# Substitutions in a nanobody against arsenate reductase ArsC

The target is arsenate reductase ArsC from Methanomicrobium.

Target sequence: MPEKKKILFVCNHNAGRSKMAAAILNARYGDRYEGFSAGVNPAASVNETPIAVLKVIGIDISDEKTRNVRDYKDEYFDVAVITCSCSDDVKKSINAKFVIDQRFADPYLFSGPKEEVTAGFRKVRDAISDWVDGQFGIMKF

Starting nanobody, numbered sequentially along the chain: QVQLQESGGGLVQPGGSLRLSCAASGTISPIFVMGWYRQAPGKERELVASINIFGDADYAESVEGRFTISRDNVKNTLYLQMNSLKPEDTAMYYCRDEASKSWGQGTQVTVSS

Co-folded model of the target and the binder:
């Protein structure tokens, strides 16, 4: 079988968008793809909210660590997916054959009661899930 | 956002060939997955072929072996080479960007004896 394609997802903090995208890719399409994630300014850890909203759809990221994009400076990727408003310097620092822009709302900008913040994370999770399915789950005839 | 323009349709006799093109604009990054769909009169739009940025392609059984999908990642252009055309291939053919779910306006292919 062909070797798995390596896909790097990048966001600012690596505790939301990019972490969720890589986890969904690995869970659903890990037979053909290997998902990685990193942040430009990574958070100290992955928060409880993204862990909880992914657990609802059967994906466990409770042991995941955040990573800086610089941690991958010597790693090759087939595609890098930029999910944030990252500078051109960040994009050029990634060793990827293709770099594509696919922005999602920043889930950490949701505020208010815990239920409303969680609902915001679910909305971003679902947008990412739909995108991942549409790109990596090419419909077989 | 992404804008798609199909071309290359026309009238052709059975057994003939056509090459469809779809130019994508409104984006600077490559499109990851693109597809060709078709819609015959009175029928639902159906997927004919799809291709990802790596060149992996998939085909409907009805066209496999006769149609070839390809792409130029530099030009962001999608192609469909249609050989051994049959009257049942008559349809409006549409290009689609699977990420944005954008459609082109279509190009007519008519296969008539």
């Amino acid at each position: 079988m062909p070797e798995k394609k390596k896909i790097l997802f990048v966001c600012n903090h690596n505790a939301g968008r990019s972490k969720m995208a890589a986890a969904i890719l690995n869970a659903r399409y890990g037979d053909r793809y290997e998902g990685f994630s990193a942040g430009v300014n990574p958070a100290a850890s992955v928060n409880e909210t993204p862990i909880a909203v992914l657990k609802v759809i059967g994906i466990d990221i409770s042991d995941e660590k955040t990573r800086n994009v610089r941690d991958y400076k010597d790693e090759y990727f087939d595609v890098a997916v930029i999910t944030c408003s990252c500078s051109d310097d960040v994009k050029k620092s990634i060793n990827a054959k293709f770099v594509i822009d696919q922005r999602f709302a920043d889930p950490y900008l949701f505020s208010g009661p815990k239920e409303e913040v969680t609902a915001g994370f679910r909305k971003v999770r679902d947008a990412i899930s739909d995108w991942v399915d549409g790109q990596f789950g090419i419909m077989k005839f | 956002q992404v804008q798609l323009q199909e071309s290359g349709g026309g009238l052709v006799q059975p057994g003939g060939s056509l090459r469809l093109s779809c130019a994508a604009s409104g984006t600077i990054s490559p499109i990851f997955v693109m597809g060709w769909y078709r819609q015959a009169p009175g029928k639902e739009r159906e997927l004919v072929a799809s291709i990802n940025i790596f060149g992996d392609a998939d085909y409907a059984e009805s066209v496999e072996g006769r149609f070839t999908i390809s792409r130029d990642n530099v030009k962001n252009t999608l192609y469909l080479q249609m050989n051994s055309l049959k009257p049942e291939d008559t349809a409006m053919y549409y290009c689609r960007d699977e990420a944005s779910k954008s459609w082109g306006q279509g190009t007519q292919v008519t296969v008539s004896s």

All structures and binding outcomes here are computed, not measured.

## Design 1

For predicted binding, changing phenylalanine 54 to leucine and aspartate 58 to histidine is inconsequential. In CDR2, Leu54 keeps the contacts with target Lys5, Asp78 and Val79 and adds Phe98. His58 gains a hydrogen bond to the backbone of target Phe141, but the binder's Leu47 and Ala60 lose that residue. Gains and losses may cancel, and the starting sequence remains the baseline.

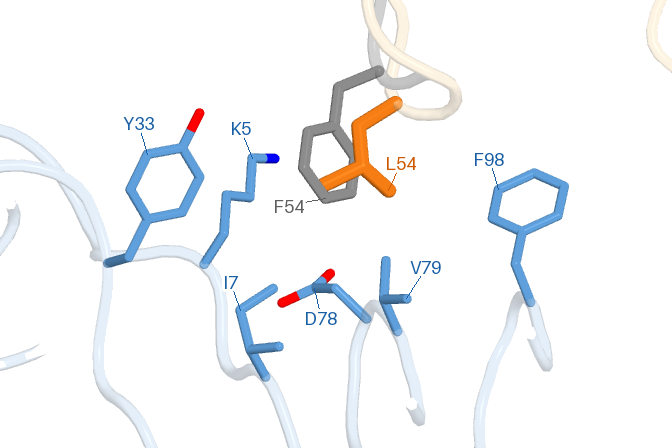
Phenylalanine 54 to leucine near target Lys5, Asp78, Val79 and Phe98, with the old side chain gray, the new one orange and target residues blue. In every panel, a dashed line is a polar contact in that particular model; the discussion ignores those that don't recur across predictions.

## Design 2

The variant with valine 33 to proline and isoleucine 53 to leucine shows much poorer predicted binding. In the baseline, Val33 of CDR1 rests on target Gln135 and Ile53 of CDR2 on target Phe98. The variant has no reliable placement, so its contacts cannot tell us why. Proline may constrain the loop, but neither substitution is isolated. Both are dropped.

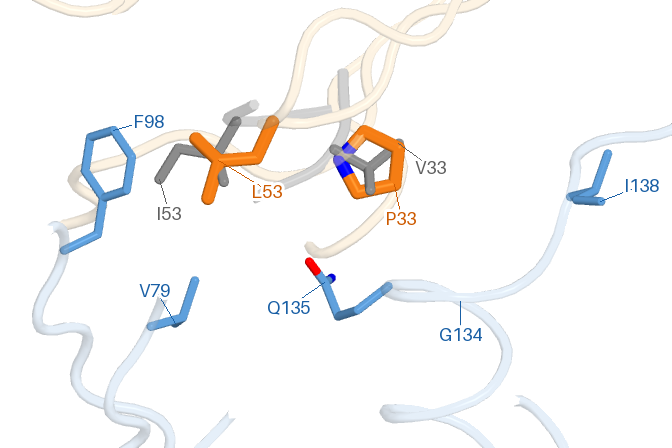
Valine 33 to proline and isoleucine 53 to leucine, with target Val79, Phe98 and Gln135.

## Design 3

If we introduce isoleucine 53 to leucine and alanine 99 to phenylalanine, we see far looser predicted binding. Ala99 in CDR3 only grazes target Trp131 and Gln135, and a ring might crowd that helix. Leucine could also disturb the fit against target Phe98. No convincing complex emerges, and the baseline stands.

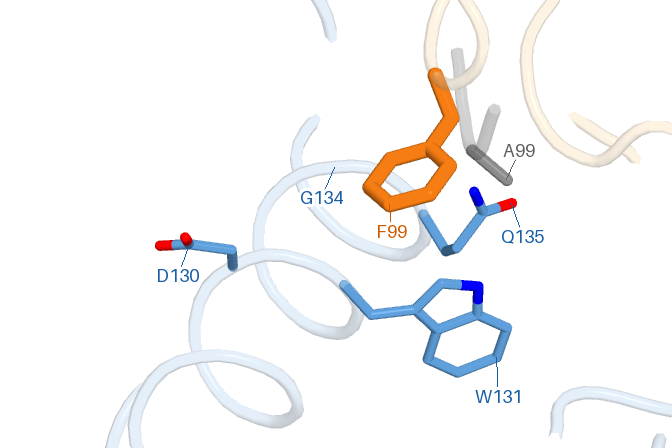
Alanine 99 to phenylalanine beside target Trp131 and Gln135.

## Design 4

Carrying serine 29 to alanine and phenylalanine 54 to glutamine, the binder is expected to attach much less firmly. Ser29 in CDR1, which touches target Ile100, gives up its hydroxyl. The ring lying against target Lys5, Asp78 and Val79 becomes a polar amide, perhaps weakening hydrophobic packing. The binding position turns uncertain, and neither change is kept.

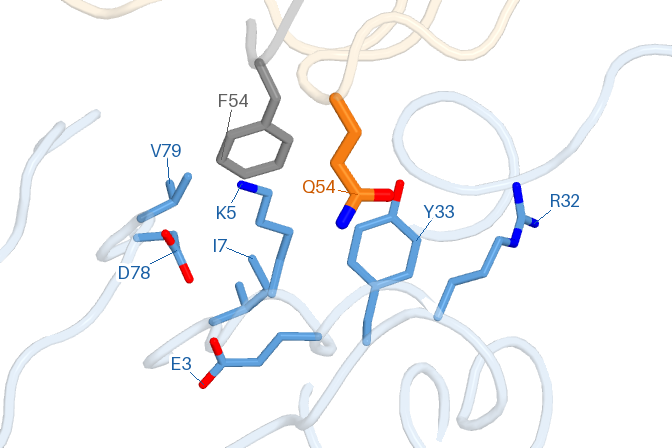
Phenylalanine 54 to glutamine near target Lys5, Asp78 and Val79.

## Design 5

For modelled binding, serine 29 to isoleucine with valine 33 to serine is very harmful. The pair adds bulk where the binder meets target Ile100 and removes nonpolar surface where it meets Gln135. Either could upset CDR1, but there is no dependable complex to inspect. We keep the baseline.

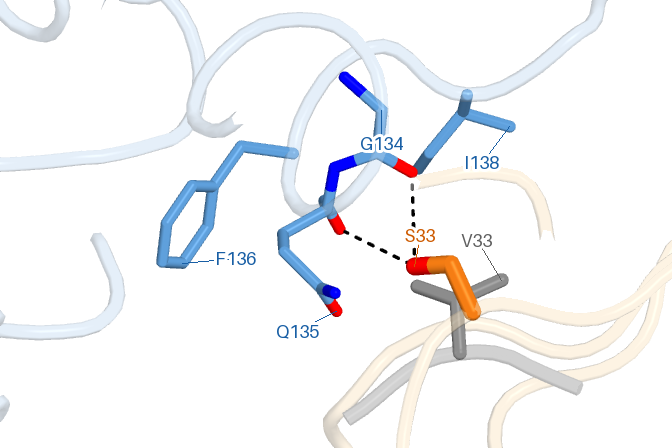
Valine 33 to serine beside target Gln135 and Ile138.

## Design 6

The variant with phenylalanine 54 to tryptophan and glutamate 98 to histidine shows poorer predicted binding. Trp54 keeps the old contacts and also reaches target Ile7, Tyr33 and Phe98. In CDR3, Glu98 scarcely meets target Gln135, whereas His98 bonds to it through the binder's backbone and touches target Ile138. These added contacts do not explain the decline. The pair is discarded.

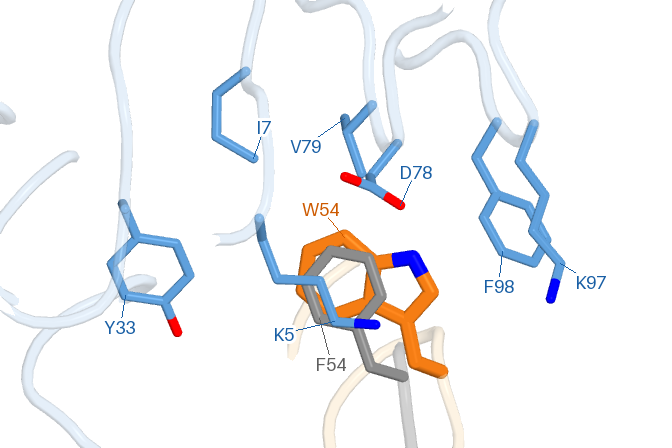
Phenylalanine 54 to tryptophan among target Lys5, Ile7, Tyr33, Val79 and Phe98.

## Design 7

If we introduce phenylalanine 32 to leucine and aspartate 58 to serine, the prediction is tighter binding. In CDR1, Leu32 keeps target Ile100 and Gln135 and trades Phe136 for Val79 and Trp131. A smaller, flexible hydrophobic side chain may settle better between these strand and helix residues. Ser58 still touches target Phe141, now without a charge, while the binder's Ser29 loses target Ile100. Either substitution could be responsible, and both enter the baseline.

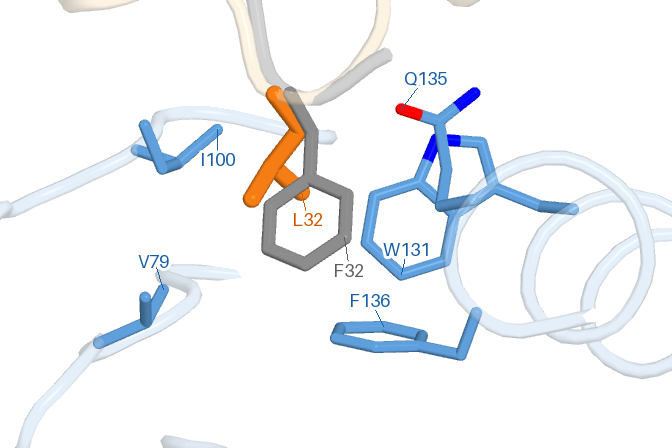
Phenylalanine 32 to leucine among target Val79, Ile100, Trp131, Gln135 and Phe136.

## Design 8

Carrying isoleucine 53 to leucine and phenylalanine 54 to tyrosine, the binder is predicted to attach far less firmly. Both look conservative, yet the modelled complex becomes unreliable. Tyrosine adds a hydroxyl near target Lys5, Asp78 and Val79. Leu53 has now accompanied a large drop with three different partners, suggesting that target Phe98 prefers isoleucine's shape. The baseline is unchanged.

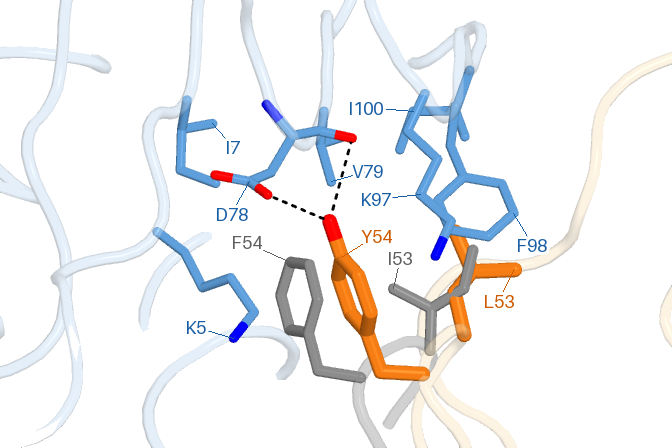
Phenylalanine 54 to tyrosine and isoleucine 53 to leucine, with target Lys5, Asp78, Val79 and Phe98.

## Design 9

For predicted binding, leucine 32 to phenylalanine with serine 58 to lysine is harmful. The restored ring exchanges target Trp131 for Phe136. Lys58 keeps target Phe141 and adds packing and a backbone hydrogen bond on target Met139, but the binder's Pro30 and Ala60 lose contacts. This fits a preference for Leu32, although position 58 again changes with it. Neither substitution stays.

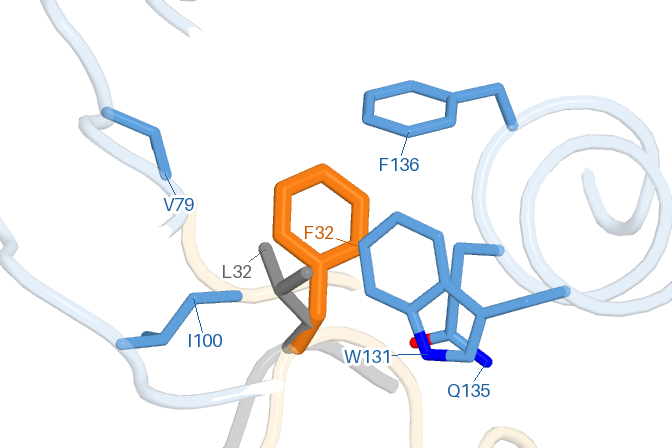
Leucine 32 to phenylalanine near target Ile100, Trp131 and Phe136.

## Design 10

The variant with leucine 32 to histidine and serine 50 to phenylalanine shows much poorer computed binding. Histidine puts a polar ring where leucine meets target Val79, Ile100 and Trp131, plausibly a bad match. Phe50 adds rigid bulk where CDR2 touches target Met139. Without a trustworthy placement we cannot separate the two, and the baseline holds.

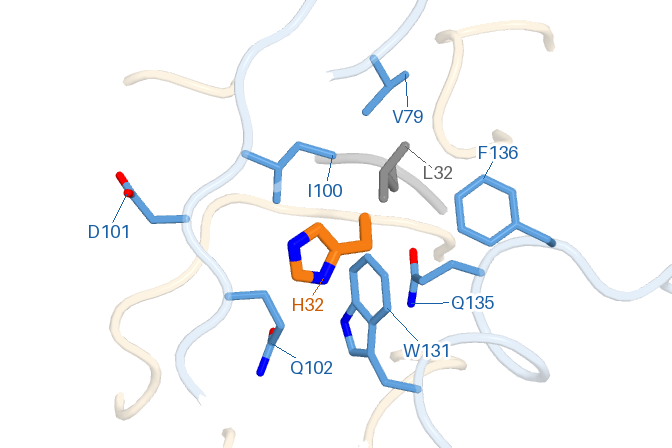
Leucine 32 to histidine among target Val79, Ile100, Trp131 and Gln135.

## Design 11

If we introduce isoleucine 53 to phenylalanine and glutamate 98 to methionine, we can expect much looser binding. Phe53 still lies against target Phe98, but the binder's Phe54 loses target Asp78. Met98 only brushes target Met139, which Glu98 contacts fully. These modest losses hardly account for so large a drop. Both substitutions are set aside.

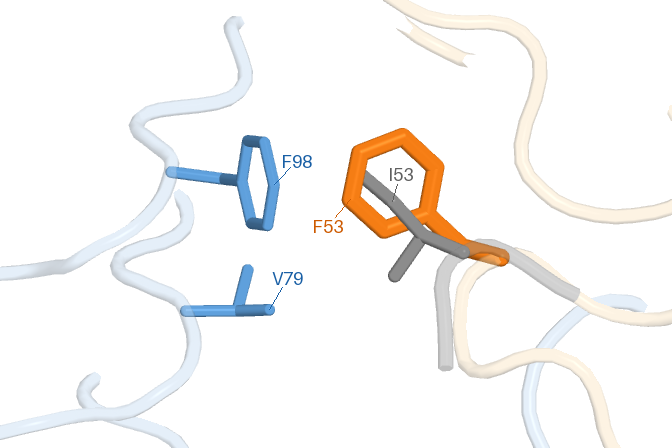
Isoleucine 53 to phenylalanine beside target Val79 and Phe98.

## Design 12

Carrying leucine 32 to tryptophan and glutamate 98 to serine, the binder attaches far less firmly in the prediction. Tryptophan may be too big for the space by target Val79, Ile100 and Trp131, and serine too short to reach target Met139. No credible complex is available to check either idea, and the baseline remains.

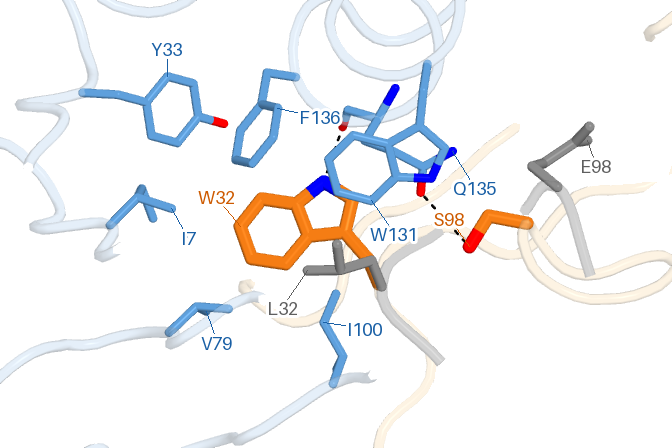
Leucine 32 to tryptophan and glutamate 98 to serine, with target Val79, Ile100, Trp131 and Gln135.

## Design 13

For predicted binding, serine 50 to arginine with alanine 99 to glycine is beneficial. Arg50 keeps target Met139 and adds Ile138, probably using the nonpolar stretch of its long side chain. Gly99 only skims target Gln135 and may give CDR3 room to adjust. The binder's Val33 and Glu98 also gain target Ile138, and its Asp56 picks up target Phe141 as Leu47 and Ser58 let go. The credit cannot be divided, and both substitutions join the baseline.

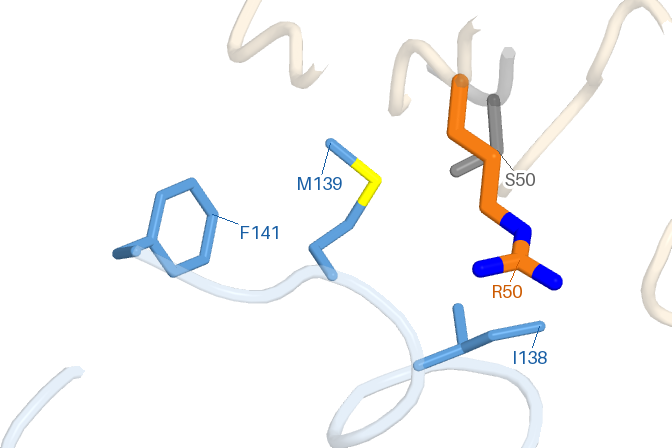
Serine 50 to arginine beside target Ile138, Met139 and Phe141.

## Design 14

The variant with serine 29 to asparagine and serine 100 to threonine shows better predicted binding. Like serine, Asn29 touches target Ile100, but it also reaches Asp101 and hydrogen bonds to that residue's backbone. The binder's Val33 and Asn52 gain target Met139. Position 100 in CDR3 makes no stable contact before or after, so asparagine is the likelier cause, though it is not tested alone. Both are carried forward.

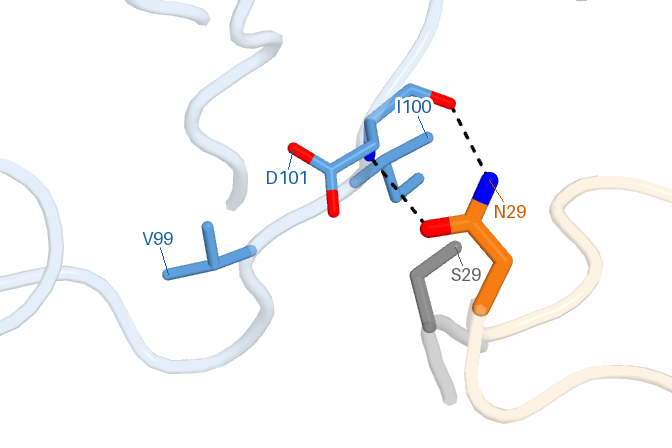
Serine 29 to asparagine along target Val99, Ile100 and Asp101.

## Design 15

If we introduce proline 30 to isoleucine and valine 33 to asparagine, the modelled binding is far looser. Ile30 in CDR1 keeps target Phe98 and Ile100 but loses Val99. Asn33 abandons target Ile138 and Met139 for hydrogen bonds with Gly134 and Gln135. The binder's Asp56 also loses its salt bridge to target Arg32. The new polar contacts apparently fail to compensate, so we retain the baseline.

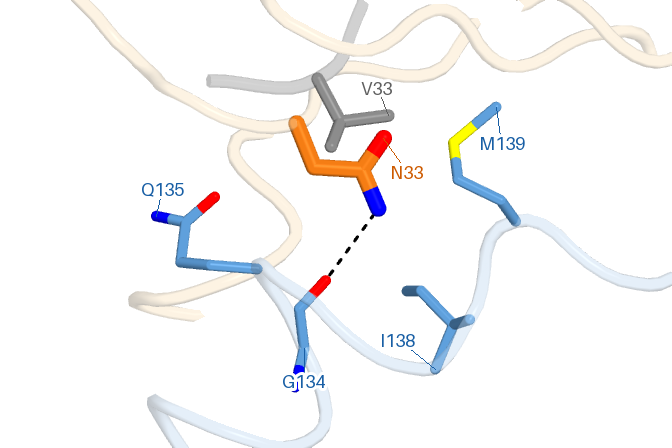
Valine 33 to asparagine near target Gly134, Gln135, Ile138 and Met139.

## What the predictions favor

Design 14 is the best overall, with a confidently modelled interface and much better predicted binding than the start. It carries Asn29, Leu32, Arg50, Ser58, Gly99 and Thr100.

Final sequence: QVQLQESGGGLVQPGGSLRLSCAASGTINPILVMGWYRQAPGKERELVARINIFGDASYAESVEGRFTISRDNVKNTLYLQMNSLKPEDTAMYYCRDEGTKSWGQGTQVTVSS

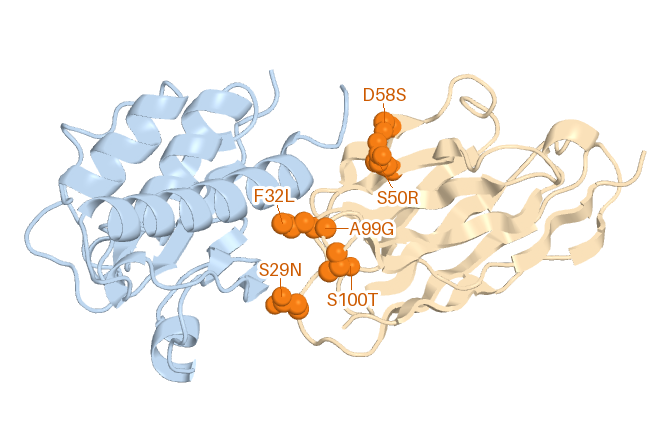
The final complex, with the target pale blue, the binder pale orange and side chains that differ from the start as orange spheres.

Every design changes two residues, so preferences at single positions are inferences. Along the target's strands, the predictions favor a hydrogen-bonding Asn29 beside Asp101, Pro30 across Phe98 to Ile100, and Ile53 with framework Asn73 against Phe98. Position 54 suits a nonpolar side chain, phenylalanine or perhaps leucine, by target Lys5 and Val79. Position 32 suits a medium aliphatic one between target Val79, Ile100 and the Trp131 helix.

At the target's C-terminal loop, they favor Val33, the long Arg50 and Glu98 against Ile138, with Val33, Arg50 and Asn52 covering Met139. The binder's Asp56 supplies a negative charge for target Arg32, and position 99 is best left small.

The predictions argue against rings at binder position 32, polar or larger side chains at 54, and replacing Val33, Ile53 or Glu98. Extra contacts alone are a poor guide, since several designs gain hydrogen bonds without any improvement in predicted binding.